The target is a DUF2004 domain-containing protein from Clostridium, or possibly one domain of it: MNKSGIIKFLNENELSDIQEIEYKEGLVLRFFYDFDDVELDGAKAYSNEESDYEEESAEWYSEFFLPYLNDTAIDNVTDIVDELNEEFGVETQFISYDIDSSNYSYNEFVAVFFEGDKKIDIDDVMDELGL

The starting binder is a nanobody, numbered sequentially along its chain: QVQLQESGGGLVQAGGSLRLSCAASGGTRRFRTMGWFRQAPGKEREFVAASRRRGGSTYYADSVRGRFTISRDNAKNTVYLEMNSLKPEDTAVYYCAAAYRISPFPASELAYKFWGQGTQVTVSS

Backbone model:
Amino acid sequence: MNKSGIIKFLNENELSDIQEIEYKEGLVLRFFYDFDDVELDGAKAYSNEESDYEEESAEWYSEFFLPYLNDTAIDNVTDIVDELNEEFGVETQFISYDIDSSNYSYNEFVAVFFEGDKKIDIDDVMDELGL
Amino acid sequence: QVQLQESGGGLVQAGGSLRLSCAASGGTRRFRTMGWFRQAPGKEREFVAASRRRGGSTYYADSVRGRFTISRDNAKNTVYLEMNSLKPEDTAVYYCAAAYRISPFPASELAYKFWGQGTQVTVSS
């Protein structure tokens, strides 16, 4: 498995603070998707347009703003990872952490990359690492 | 340096067809979203259509749905707009747009980082 190539690919696609987490098999990486101003402004515009709630209320965040950002990050990470899988001949599973209203400028991810038919389940990885 | 080059514009009679092309070059990453906007004289630029690179997702303004078709050739970094049943109201400068990122709001100009110079489409009555 080309670990340095995978890390470089993720960096080139604007995923940040990539950290390897030691695990018995596969390659486990933690990284962040940092929202730019366009994405944040879009989330605000969407939330104000689709919601009857006051801007920045608890319901505004939990039902509109944070789900919009989380979906945006997952869509982009999925597309990046699918491209990586084709280029490096690996399979990937990942999980995203929830975003809260006090800390929404980025979305945190943990992913496992593995080769061949050896299936690695991200849920098992997270449980075994206590994450 | 990213360059978007539109082609295929011109003069056509109402009811006719045109096919626009936009080739993108010079990017350091893949263009995950490409699309078309248009601007008629004295009006604001408006969304026409967009397409994602993967998964075949397409998006259309209500005013063109059923008449226009967007497609992509990812190997050539090229997006196409096939325009059928053209109306005088379709007369505008058509702009190609591209982004490295996927937006859940592809009809917004803010979703796109790169823009072409535009190609004129004129539909005569």

All structures and binding outcomes here are computed predictions, not measurements.

What does R32L/R53E do to the starting design, our first template? The binder's R32, in CDR1, forms salt bridges with target D79 and E83, hydrogen-bonds to N13 and packs against I80, while its R53, in CDR2, only grazes E83. The mutant is predicted to be strongly deleterious, and it has no reliable binding pose. Removing two positive charges and adding a negative one probably suits this acidic surface poorly, though neither change can be blamed alone.

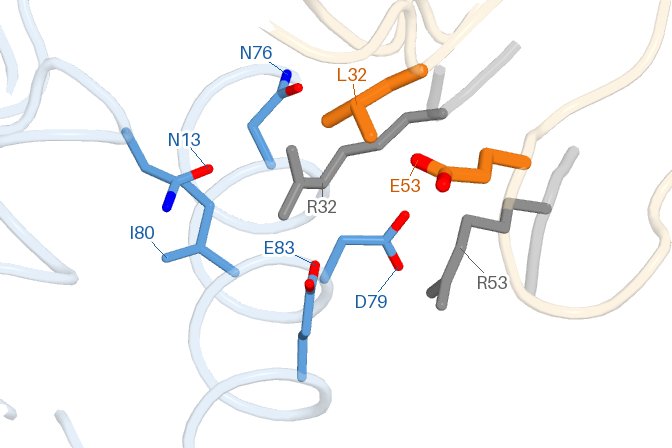
R32L/R53E near target N13, D79, I80 and E83, with old side chains in gray, new ones in orange and target residues in blue. Only one of the repeated predictions is pictured each time, with dashes for its possible hydrogen bonds; some don't hold up in repeat predictions, and the text doesn't count them.

How does I102T fare? In CDR3, I102 lies against target D75, N76 and D79, and its backbone hydrogen-bonds to N76. The mutant scores below the template and cannot be placed with confidence. Threonine is smaller and more polar, so it may cover this stretch of helix less well.

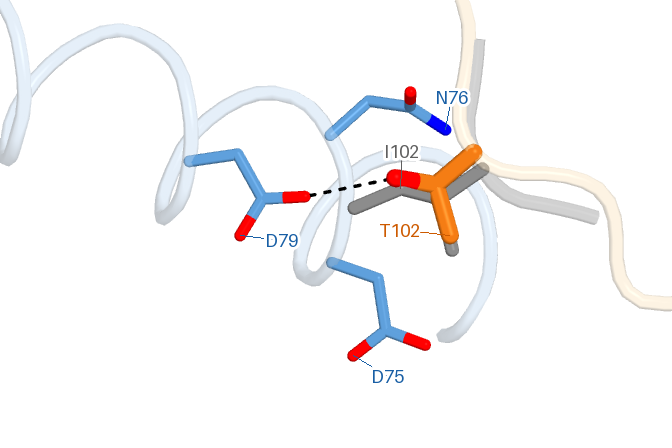
I102T beside target D75, N76 and D79.

What happens with the charge reversal R101E? This CDR3 arginine forms salt bridges with target E14, D36 and E39, and hydrogen bonds with Y33 and the backbone of D34. The predicted effect is strongly negative. No dependable pose emerges, plausibly because the three carboxylates repel a fourth.

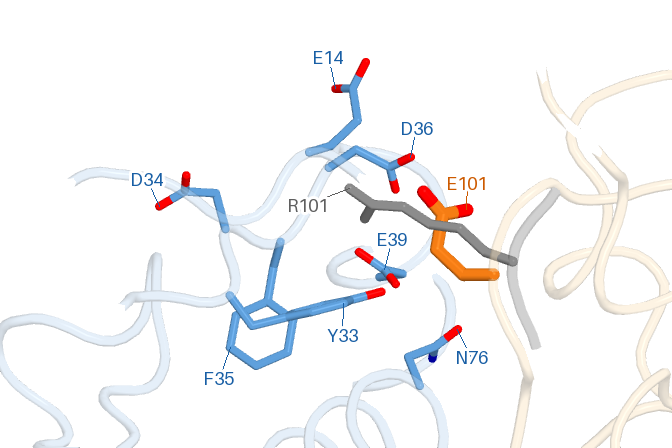
R101E among target E14, Y33, D34, D36 and E39.

And R101M? Methionine puts a long, uncharged chain where arginine meets that acidic cluster. The change is expected to reduce affinity, and the binding mode becomes uncertain. Length alone apparently cannot replace the salt bridges and hydrogen bonds.

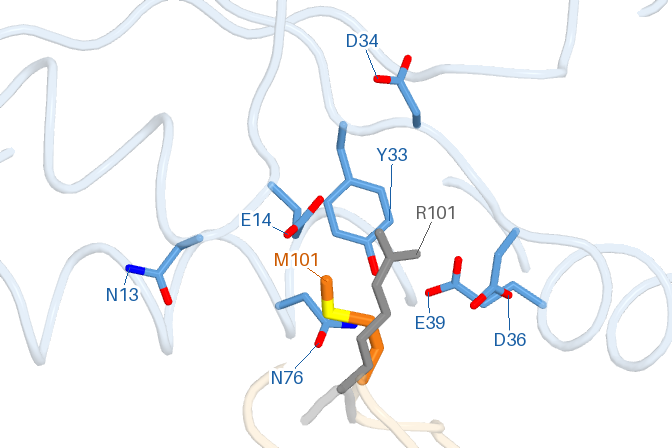
R101M with target E14, Y33, D36 and E39.

What about F105L, further along CDR3? The phenylalanine only brushes target Y68. This change is predicted to be beneficial, and the mutant becomes the template. Leucine packs against target Y46 and Y68, suggesting that it fits beside the two rings more easily, although the binder's R32 loses its packing on D79.

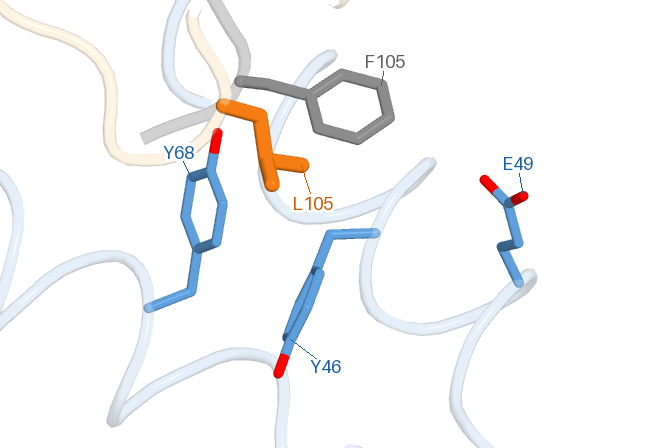
F105L near target Y46, E49 and Y68.

How does the template respond to R29L/R54K/I102Q? R29 in CDR1 pairs with target E14, R54 in CDR2 forms salt bridges with D79 and E86, and I102 contacts N76 and D79. The mutant scores below the template. L29 finds no lasting partner and K54 merely packs against target D82, while Q102 keeps isoleucine's contacts and adds hydrogen bonds to D75. The lost salt bridges may outweigh that gain, but the three effects cannot be separated.

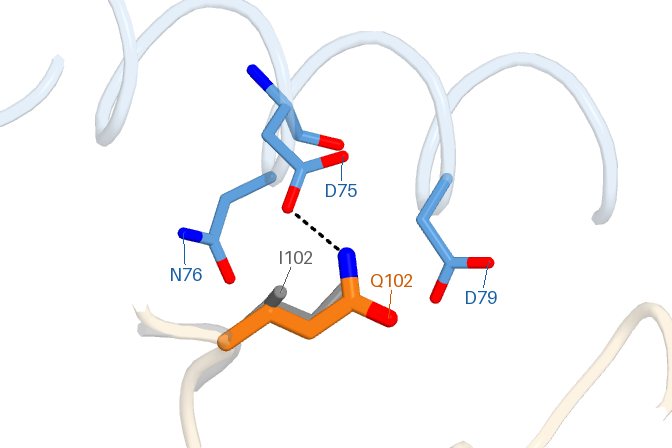
I102Q, one of the three changes, beside target D75, N76 and D79.

What follows from R32H? In the template, the arginine reaches target N13, D79 and E83. Histidine is predicted to be highly damaging, leaving no trustworthy pose. Shorter and mostly uncharged at neutral pH, it probably cannot span the two acids.

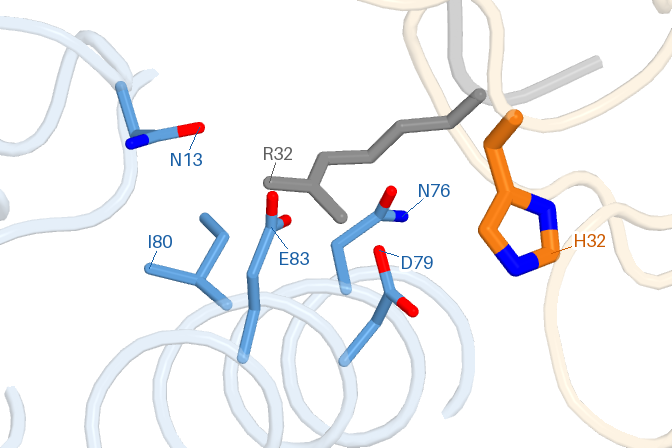
R32H near target N13, D79, I80 and E83.

Where does R101L land? The arginine it replaces pairs with target E14 and E39, packs against Y33 and hydrogen-bonds to the backbone of D34. The mutant scores far below the template, with its position on the target unresolved. Like methionine, leucine offers the carboxylates no partner, which likely explains the drop.

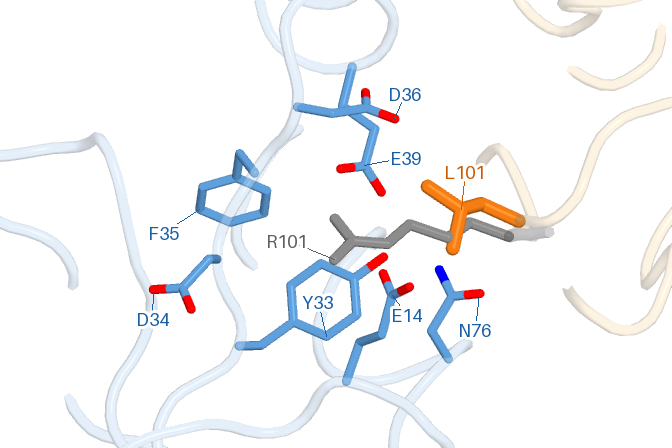
R101L with target E14, Y33, D34, D36 and E39.

What is the effect of S103Y? This CDR3 serine makes only a glancing contact with target Y68. The change is expected to enhance affinity and is carried forward. Tyrosine hydrogen-bonds to target D36 and packs against V38 and E39, so it seems to reach surface that serine leaves unused. Elsewhere, the binder's R30 gains a salt bridge with E86, its R32 and R101 add packing on D79 and D36 respectively, and its L105 leaves Y46.

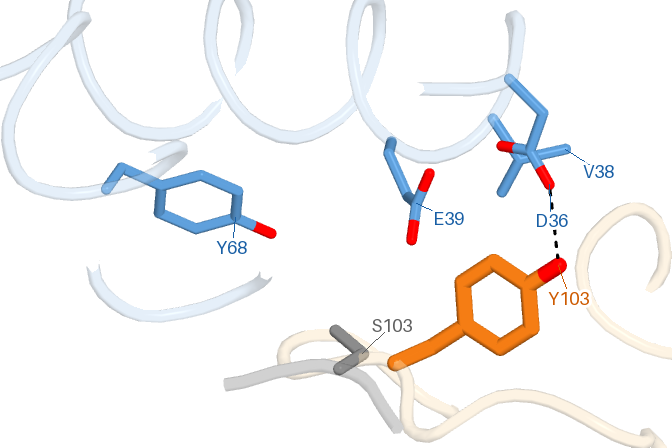
S103Y with target D36, V38, E39 and Y68.

How does the polar substitution R101N compare? The arginine here has salt bridges with target E14, D36 and E39, along with hydrogen bonds to Y33 and D34. The predicted effect is negative and large. Asparagine still hydrogen-bonds to Y33, D36 and E39, but forms no salt bridges and misses E14 and D34. The binder's R30 and R52 also lose salt bridges, while its R53 gains one. Hydrogen bonding without charge and reach appears insufficient here.

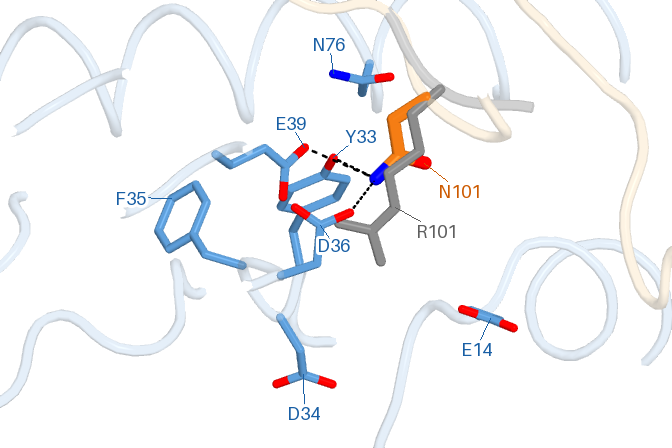
R101N among target E14, Y33, D34, D36 and E39.

What comes of R32K/R54H/R101W? R32 bridges target D79 and E83, R54 now pairs with D82 and rests on T78 and D79, and R101 occupies its acidic cluster. The combination is predicted to be severely deleterious, and no convincing complex forms. Losing R101 is a likely contributor, given the earlier mutants, but tryptophan's own effect is not isolated.

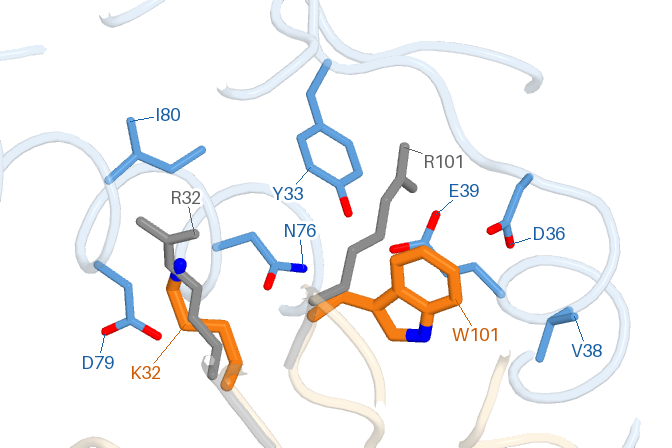
R101W and R32K with target Y33, D36, E39, D79 and I80.

How does an aromatic ring fare in R32Y? Besides its two salt bridges, the arginine contacts target N13 and I80. The mutant scores far below the template. Tyrosine retains only packing against D79. The binder's R30 and R52 each lose a salt bridge and its P104 leaves Y68, although its R53 picks up E83. Bulk seems a poor substitute for charge at this site.

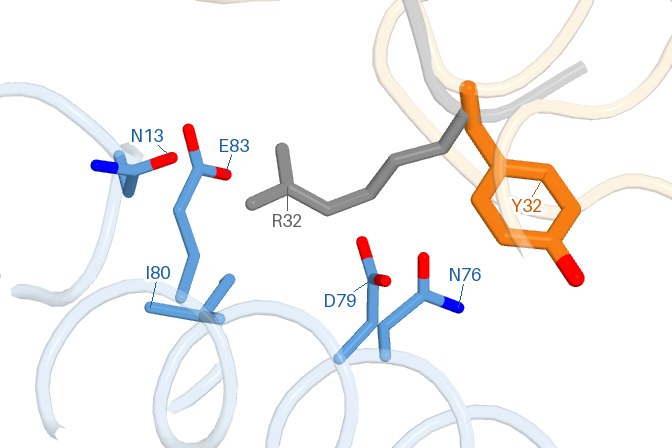
R32Y near target N13, D79, I80 and E83.

What does R53S/R54S do in CDR2? R53 has no persistent contact in this template, while R54 packs against target T78 and D79 and forms a salt bridge with D82. The pair is predicted to be advantageous and joins the template. Both serines hydrogen-bond to target D79, and S54 also bonds to D82. The binder's R32 gains a hydrogen bond to the backbone of D79, while its L105 loses contact with G42 and Y68. Small side chains may let the loop sit closer to the helix, though neither serine is tested alone.

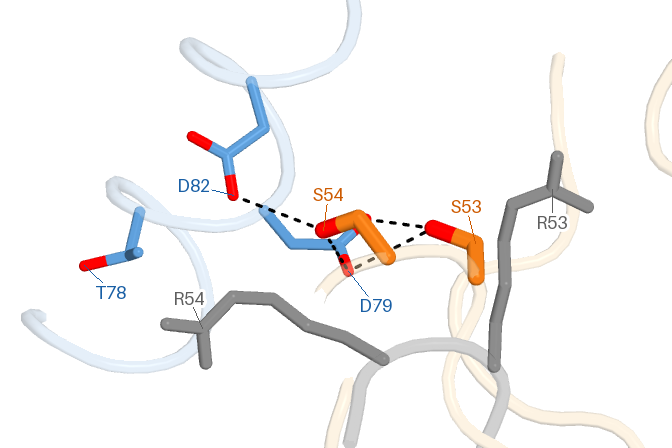
R53S/R54S beside target T78, D79 and D82.

And S57K/P104R/P106L? S57 in CDR2 and P106 in CDR3 make no regular contact, whereas P104 rests on target Y68 and T72. The predicted effect is positive, making this mutant the template. R104 keeps proline's contacts, adds packing on target D71 and forms a salt bridge with D75, while K57 and L106 stay clear of the target. The salt bridge is a plausible explanation, but added charge or altered loop flexibility could also contribute.

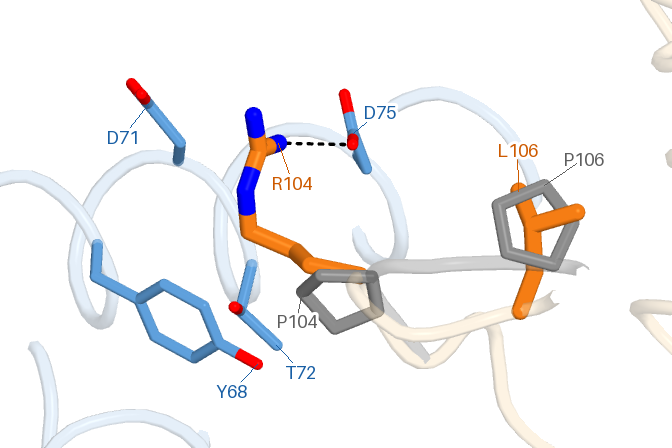
P104R and P106L with target Y68, D71, T72 and D75.

What about R32K on its own? The arginine hydrogen-bonds to target N13 and the backbone of D79, packs against D79 and I80, and forms salt bridges with D79 and E83. Lysine is expected to reduce affinity. It keeps most of these contacts but loses E83 and the backbone hydrogen bond, and the binder's R29 no longer packs against N13. A single amino group probably cannot serve as many partners as arginine's broad guanidinium.

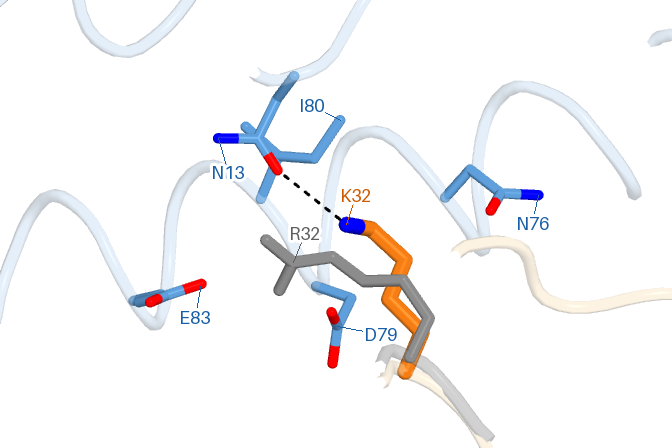
R32K near target N13, D79, I80 and E83.

The best design overall carries R53S/R54S/S57K/S103Y/P104R/F105L/P106L. It scores far above the starting nanobody and has a confidently predicted interface.

Its sequence is: QVQLQESGGGLVQAGGSLRLSCAASGGTRRFRTMGWFRQAPGKEREFVAASRSSGGKTYYADSVRGRFTISRDNAKNTVYLEMNSLKPEDTAVYYCAAAYRIYRLLASELAYKFWGQGTQVTVSS

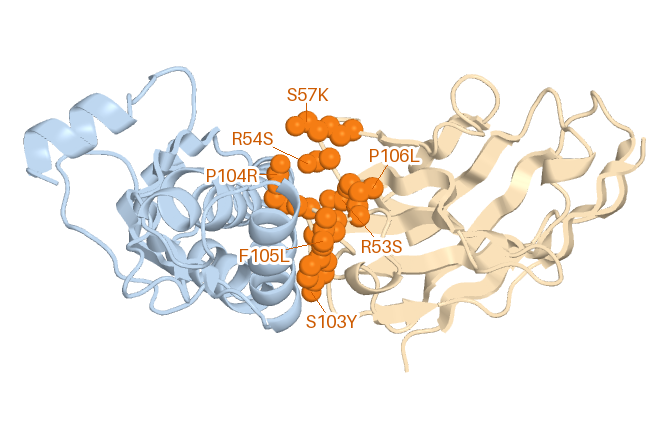
The final complex, with the target in pale blue, the binder in pale orange and side chains that differ from the start as orange spheres.

For this acidic target, the predictions favor two arginine anchors: binder R101 among target E14, D36 and E39, and binder R32 across D79 and E83. Every replacement tried alone at either position is predicted to be damaging, whether acidic, hydrophobic, polar or, at 32, even lysine. The binder's R29, R30, R52 and R104 add salt bridges with target E14, E83 and D75.

Positive charge is not favored everywhere, however. At binder positions 53 and 54, a pair of serines hydrogen-bonding to target D79 and D82 scores above a pair of arginines. In CDR3, the predictions prefer isoleucine to threonine at 102, and a tyrosine at 103 that reaches target D36, V38 and E39. Leucine at 105 is favored when introduced, though its contacts do not persist. Above all, the predictions argue against giving up the charge or reach of the two anchors.